# Shaping a minibinder for phosphopantetheine adenylyltransferase

The target is phosphopantetheine adenylyltransferase from Cyanobacteriota: MIAIYPGSFDPITLGHLDIIQRGSRLFDLVIVAVLRNPSKVPLFSVQERLEQIRRTTKHLPNVEADGFDGLTVNYAQQRQAQVLLRGLRAISDFEVELQMAHTNKTLSTQIETVFLATSNEYSFLSSSVVKEIARFGGSVDHLVPPHIALDIYKCYNHNYPTANPTTMEITPPHQNMATVAPQEILQEQET

The starting design is an 83-residue minibinder: MEYRISPNATPVAIPAPRDAEGRLKVILLSPDGINLLDASDVELGPPIEIRAREGAEREDPLARLTPSQRRVVEELARKLAAQ

This is the structural model for those sequences.
Amino acid sequence: MIAIYPGSFDPITLGHLDIIQRGSRLFDLVIVAVLRNPSKVPLFSVQERLEQIRRTTKHLPNVEADGFDGLTVNYAQQRQAQVLLRGLRAISDFEVELQMAHTNKTLSTQIETVFLATSNEYSFLSSSVVKEIARFGGSVDHLVPPHIALDIYKCYNHNYPTANPTTMEITPPHQNMATVAPQEILQEQET
Amino acid sequence: MEYRISPNATPVAIPAPRDAEGRLKVILLSPDGINLLDASDVELGPPIEIRAREGAEREDPLARLTPSQRRVVEELARKLAAQ
């Protein structure tokens, strides 16, 4: 049974990794699928996010990373998947998640949505929270997989980790004022 | 009972077809078995996990599964029983 785990993964977090690891025990193959979202300026390119996911999941032999655009159910059909995997957090609106799953079912009757809850320790964790902490010079080492924190600090040009980020200067020009905008309506996996 | 889900298994939820009254339903796979519930009776409780609310009416999903849902539910039940 093949499951698609779609999201932006910008960046991948320990909450995402928790769901990937749980999914790897339930499915023959889990495809961590990076949605290309043209209405949002990502922190990392699709290629960078795919490499981060592959590096993070190399200990899981039944996990792959891939990029896609368009409707998630069409991608799932293309990959001959039976399942869309969704992670639920404490801030998730379960009724909204059910409505989106119902909509996806009307588009493809062969694709089922499967919900898993995240661990308590990651219940409030999102890529947006990680980016906000790092932008203000805070440490994200406890929120993201190994080496992903380094990639994040480089984007904000901070020396890391800083326990007291009272005087951090943002070194801007080469990043061309990379703006973190929370445009995620089609990104069902901001968890 | 064909599947005894491990007490160590993390619960799994799958959307089900609406009932005759148009209510949104959920299939919950948990150590309490494979149950069909009203969506309003499924919650993320402390500690964070998918569960049925106290007093939820539990139904046998068997008569309401589509062929694709039956396949997914049965495969997950086998995996969750093996944990």
């Amino acid at each position: 049974m093949i499951a698609i785990y779609p999201g932006s993964f910008d960046p991948i977090t320990l909450g995402h990794l928790d769901i990937i690891q749980r999914g790897s025990r339930l499915f023959d193959l889990v495809i961590v699928a990076v949605l290309r979202n043209p209405s949002k300026v990502p922190l990392f390119s699709v290629q960078e996010r795919l490499e981060q996911i592959r590096r993070t999941t190399k200990h899981l032999p039944n996990v792959e990373a891939d990029g896609f655009d368009g409707l998630t159910v069409n991608y799932a059909q293309q990959r001959q998947a039976q399942v869309l995997l969704r992670g639920l957090r404490a801030i998730s609106d379960f009724e909204v998640e059910l409505q989106m799953a119902h909509t996806n079912k009307t588009l493809s009757t062969q694709i089922e949505t499967v919900f898993l809850a995240t661990s308590n320790e990651y219940s409030f964790l999102s890529s947006s929270v990680v980016k906000e902490i790092a932008r203000f010079g805070g440490s994200v080492d406890h929120l993201v997989p190994p080496h992903i924190a380094l990639d994040i600090y480089k984007c904000y040009n901070h020396n890391y980790p800083t326990a007291n980020p009272t005087t951090m200067e943002i070194t801007p020009p080469h990043q061309n004022m990379a703006t973190v905008a929370p445009q995620e309506i089609l990104q069902e996996q901001e968890t | 009972m064909e599947y005894r889900i491990s007490p160590n298994a993390t619960p799994v939820a799958i959307p089900a077809p609406r009932d005759a009254e148009g209510r949104l339903k959920v299939i919950l796979l948990s150590p309490d078995g494979i149950n069909l519930l009203d969506a309003s009776d499924v919650e993320l409780g402390p500690p964070i996990e998918i569960r049925a609310r106290e007093g939820a009416e539990r139904e046998d999903p068997l008569a309401r599964l589509t062929p694709s849902q039956r396949r997914v539910v049965e495969e997950l039940a086998r995996k969750l029983a093996a944990q």

The site centers on a target strand running from E112 to T118. On one side lie the target's M1, R22, L26 and F27, and on the other its L88, A90, F94 and L98. Every structure and outcome described here comes from computation, not measurement.

## 1. What do V26I and V72Q do together?

The variant is a poorer predicted binder than the start. Binder V26 rests against target L98, and V72 against target M1, V83 and E112. A polar glutamine may suit that partly greasy patch badly, but the variant cannot be placed reliably, and either change could be responsible.

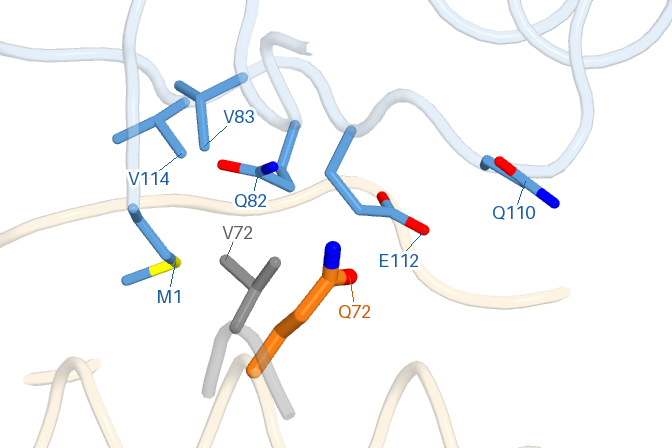
V72Q, with the old side chain gray, the new one orange, and target residues including M1, V83 and E112 blue. Each close-up shows one of several predicted models, with close polar atoms joined by dashes; a bond that most other predictions lack is treated as absent in the text.

## 2. How does the design fare with V12A and L80G?

It is expected to be a much weaker binder. Binder V12 and L80 originally cover target L116 and L26, respectively. Both changes remove nonpolar surface, and glycine can loosen a helix, which may explain why no dependable binding arrangement emerges.

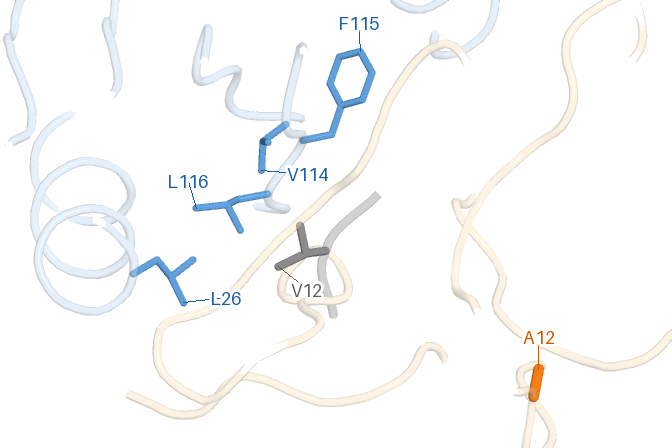
V12A, overlaid on the earlier pose, near target V114, F115 and L116.

## 3. What follows from I14N and I48L?

The pair is predicted to be harmful. Binder I14 lies against target V114, while I48 meets target A90, N120 and S123. Asparagine is a plausible mismatch for a valine neighbor, though the new contacts are uncertain and leucine may contribute too.

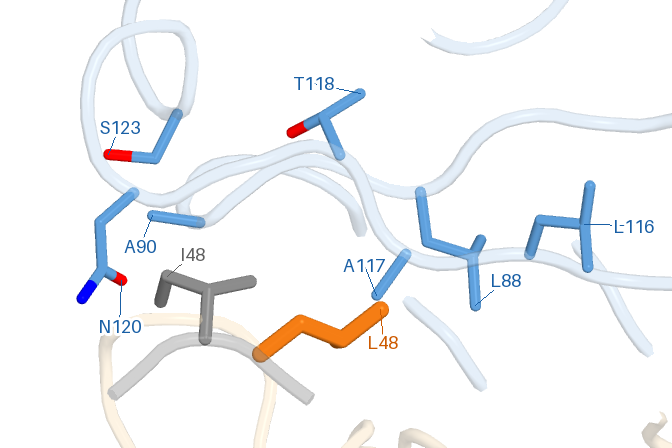
I48L, overlaid on the earlier pose, near target A90, N120 and S123.

## 4. Does S68H make a difference?

It is predicted to be harmless, but brings no gain and is not kept. Serine hydrogen-bonds to target K105, E112 and the T109 backbone. Histidine instead leans on target Q82, Q110 and E112 and bonds to the Q110 backbone, apparently an even trade.

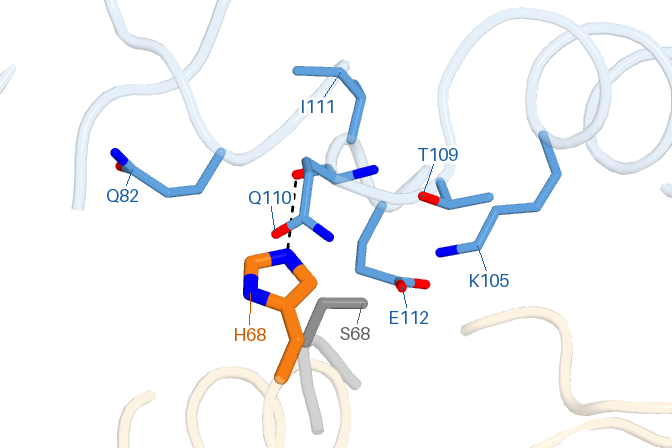
S68H among target Q82, K105, T109, Q110 and E112.

## 5. What comes of T10D with P47H?

The result is a predicted loss. Binder T10 hydrogen-bonds to target R22, whereas D10 finds no steady partner here. Position 47 goes from grazing target N120 to grazing I91. Packing on target L116, A101 and L98 also thins elsewhere, suggesting a wider disturbance of the fit.

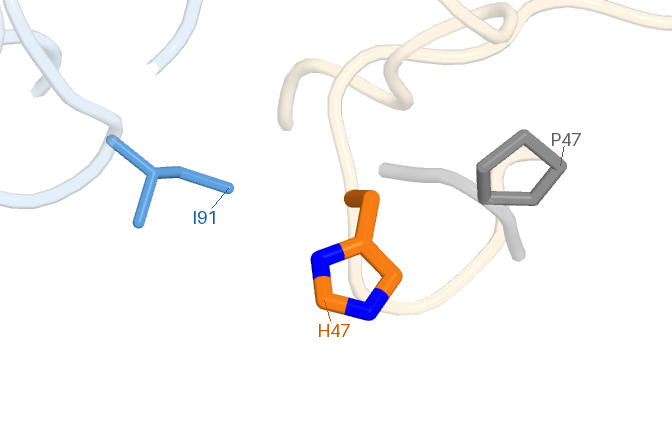
P47H near target I91, with the old binder overlaid on the new pose.

## 6. How do P15V and I50L affect the design?

They are expected to hurt badly. Binder P15 nestles among target L98, A101, T113 and F115, and I50 touches target L88 and F115 through A117. Two nonpolar contacts are reshaped at once, and without a trustworthy model of the complex their effects cannot be separated.

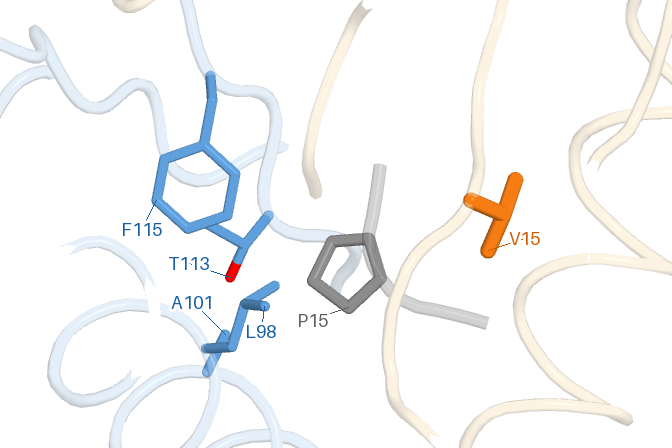
P15V, overlaid on the earlier pose, among target L98, A101, T113 and F115.

## 7. What happens with Q69R and V72E?

This is a poorer predicted binder. R69 adds a salt bridge to target E112, but E72 keeps only target M1 of valine's three partners, losing V83 and E112. Placing an acid near target E112 may cost more than the bridge returns.

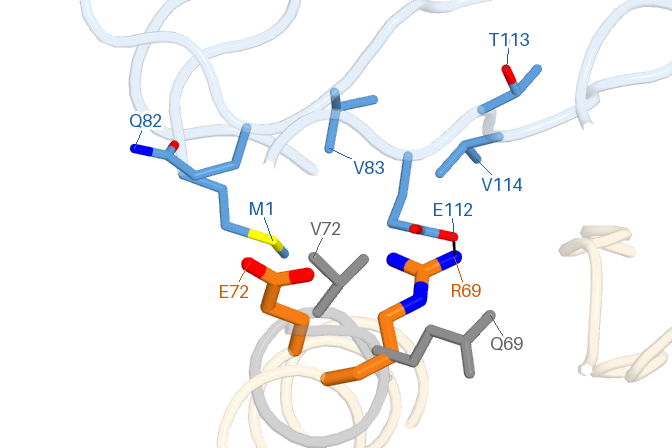
V72E and Q69R beside target M1, V83 and E112.

## 8. Where do R18Y and K79W lead?

They lead to a predicted loss. Y18 packs against target H102, which arginine only brushes, and W79 keeps the contact with target L26 while bonding to its backbone. Binder P15 loses target A101, but the contacts do not clearly explain the result.

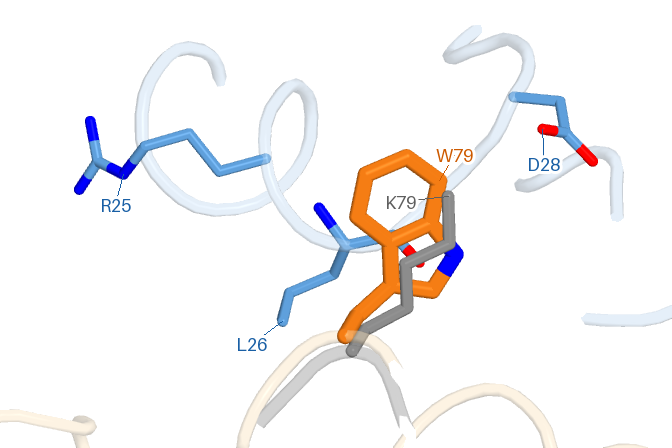
K79W beside target R25, L26 and D28.

## 9. Does L80I matter?

It is expected to hurt. Leucine sits against target L26, which isoleucine scarcely reaches. The two are equal in size, so shape is the likely cause: isoleucine branches closer to the backbone and also suits a helix less well.

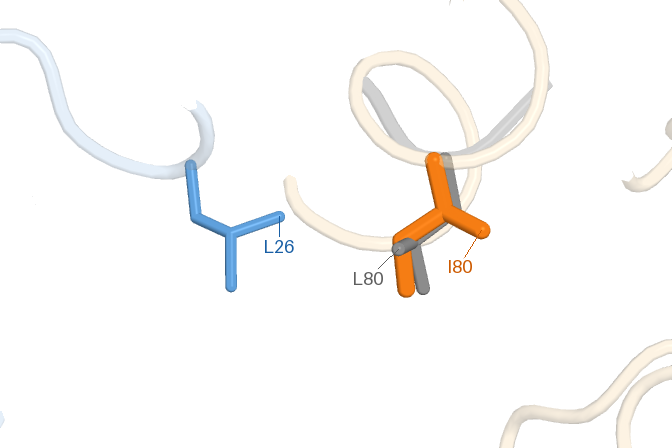
L80I beside target L26.

## 10. What is the effect of Q69Y?

Predicted binding is about the same, and the start remains the best design so far. Tyrosine keeps glutamine's contact with target E112, adds a hydrogen bond to it and reaches target K105. Such polar partners may be equally well served by water.

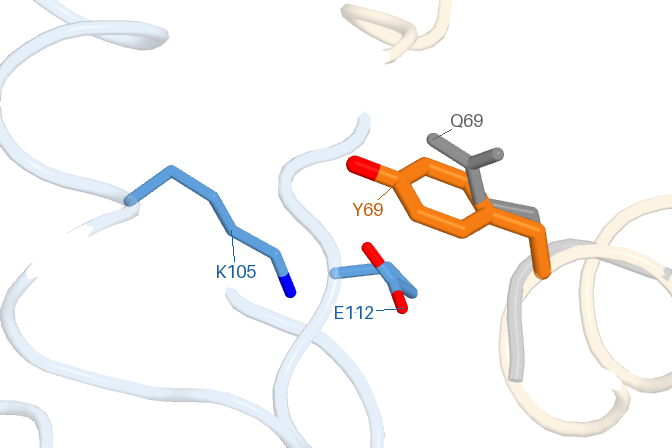
Q69Y beside target K105 and E112.

## 11. How does T10D fare alongside I50L?

The variant is a better predicted binder, and both changes carry forward. D10 replaces the hydrogen bond to target R22 with a salt bridge. L50 trades target F115 for F94 while retaining L88, L116 and A117, and the binder's A16 backbone gains a bond to target H102. Both changes appear in earlier losing pairs, so a pair's result need not describe each member.

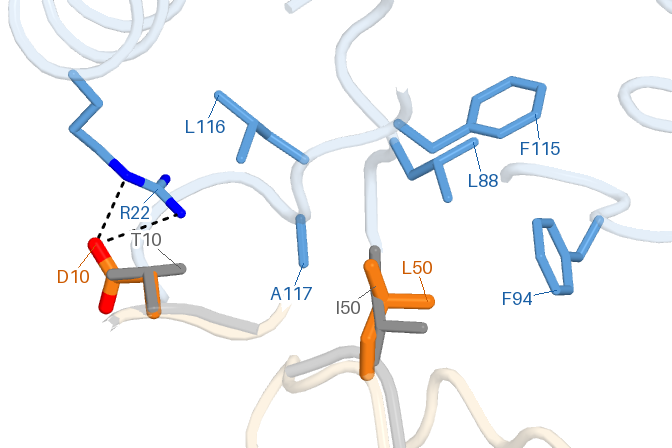
I50L and T10D with target R22, L88, F94 and F115 through A117.

## 12. What do S40T and L76Y bring?

They bring a large predicted loss against the best design so far, with no reliable placement. Binder S40 only skims target E95, whereas L76 sits among target M1, L26, F27 and V114. Tyrosine's bulk and hydroxyl in that greasy pocket are the likelier cause, though neither change is tested alone.

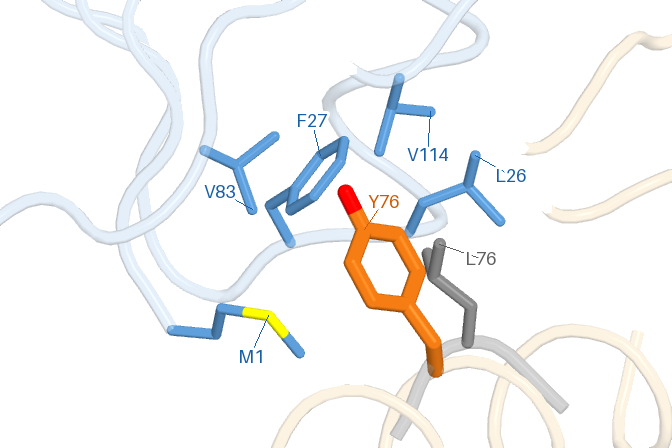
L76Y among target M1, L26, F27 and V114.

## 13. What does I48G do?

It is expected to make a much stronger binder, and it is kept. Isoleucine contacts target A90 and A117 and bonds through its backbone to N120, while glycine merely grazes target A117 through N120. Binder L44 shifts from target L88 to A90 and I91. Removing the side chain may let this region settle more comfortably.

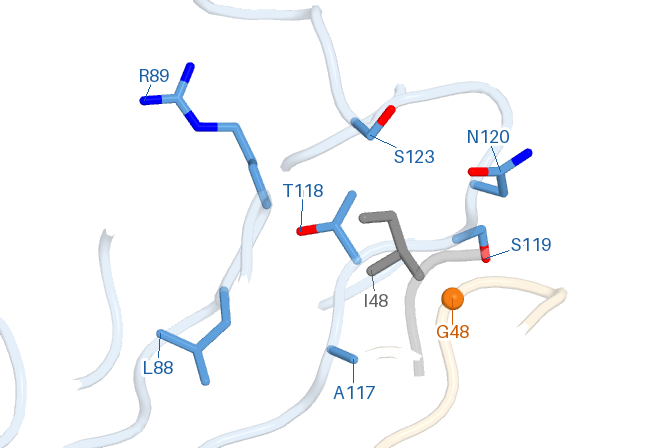
I48G beside target A117, T118, S119 and N120.

## 14. Does the reversal D10T change anything?

It is predicted to be harmless, and D10 stays. Threonine still touches target R22 but gives up salt bridges to R22 and R25. These therefore seem to add little, hinting that I50L matters more in variant 11.

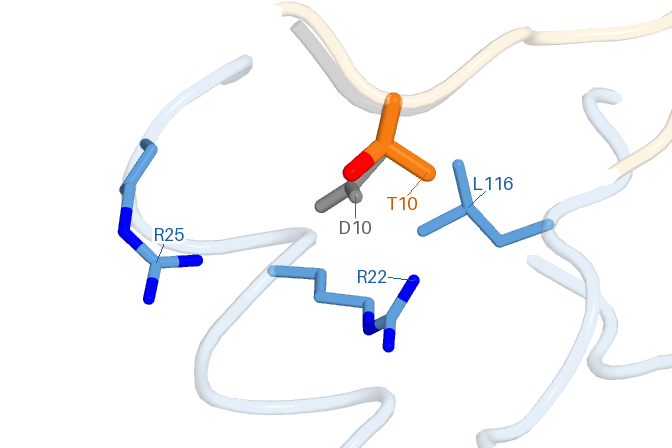
D10T near target R22, R25 and L116.

## 15. How do L24Q and P47D work out?

They are predicted to be helpful, and both join the best design so far. Q24 keeps leucine's contact with target L98 but loses E95, while D47, like proline, hardly reaches target N120. Polar residues may suit these loops, but the contacts leave the gain unexplained.

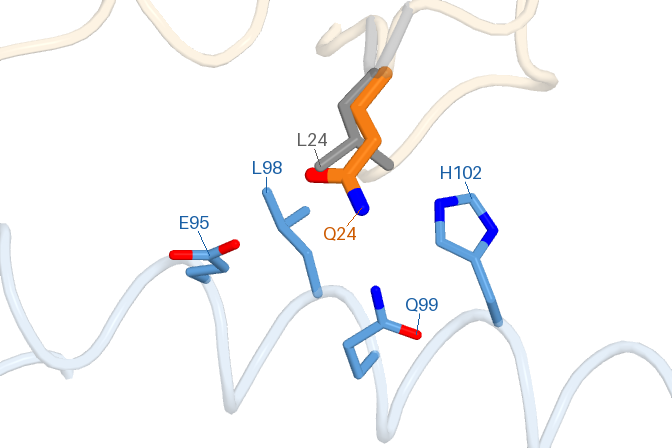
L24Q near target E95, L98, Q99 and H102.

## 16. What results from S68A and L76F?

The variant is expected to be a weaker binder. A68 loses serine's hydrogen bonds to target E112 and the T109 backbone. F76 keeps leucine's partners, but binder L80 comes off target L26. The missing bonds, crowding by the ring, or both could be responsible.

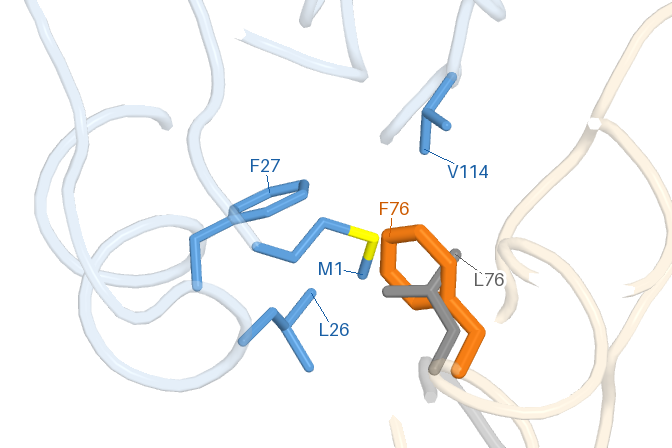
L76F among target M1, L26, F27 and V114.

## 17. How does the design respond to A13L?

Predicted binding holds level, and the change is not adopted. Leucine preserves the backbone hydrogen bond with target F115 and reaches F94. Perhaps offsetting this, binder V12 loses target V114 and L116, and binder V26 loses target F94.

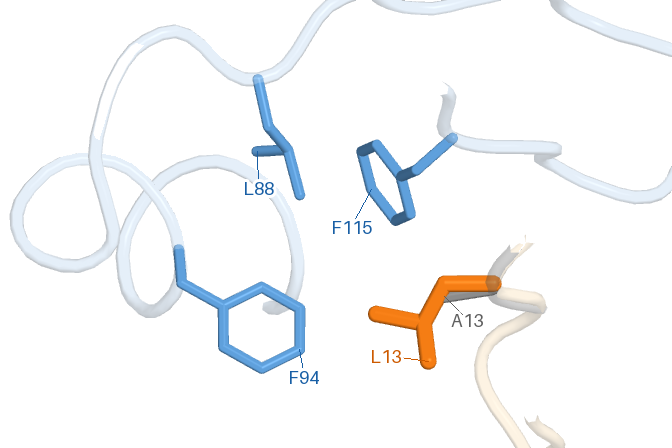
A13L near target L88, F94 and F115.

## 18. What about D10P with E75H?

The pair is predicted to be neutral and is left out. P10 drops the salt bridge to target R22, but binder E49 forms one instead. H75 still touches target M1, removes a like charge near target D28 and bonds to the target's L26 backbone. Some packing is lost elsewhere, so the effects may cancel.

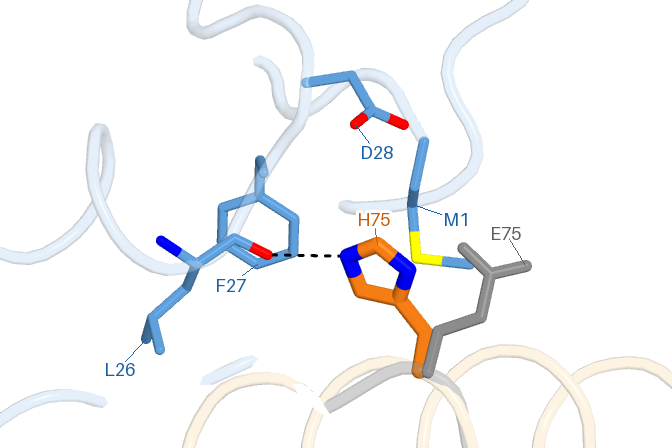
E75H beside target M1, L26, F27 and D28.

## What the target wants from a binder

The best design overall is variant 15, a far better predicted binder than the start, carrying T10D, L24Q, P47D, I48G and I50L: MEYRISPNADPVAIPAPRDAEGRQKVILLSPDGINLLDASDVELGPDGELRAREGAEREDPLARLTPSQRRVVEELARKLAAQ

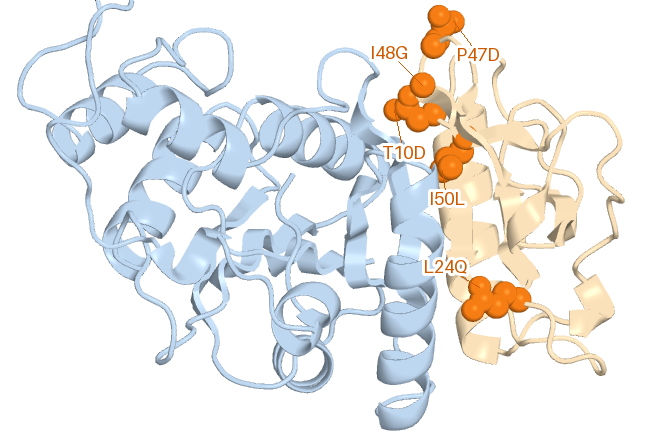
The final complex, with the target pale blue, the binder pale orange and side chains that differ from the start as orange spheres.

The predictions favor a nonpolar binder strand, V12 to P15, laid along target T113 to L116, with a backbone hydrogen bond from A13 to target F115. On one side, binder V72, L76 and L80 cover the patch around target M1, L26 and V83, where aliphatic side chains fare best. On the other, binder V26, V42 and L44 cover target L98, F94 and A90.

Glycine at binder position 48 gives the clearest single predicted gain. Leucine at 50 and polar residues at 24 and 47 are favored too, though only on evidence from pairs. Position 68 accepts serine or histidine, both hydrogen bonders, while positions 10, 13 and 69 tolerate some variety.

The predictions disfavor isoleucine at 80, along with paired changes that put polar residues at 14 or 72, put aromatic rings at 76, replace P15, or trim V12 and L80. Extra hydrogen bonds and salt bridges do not reliably improve predicted binding.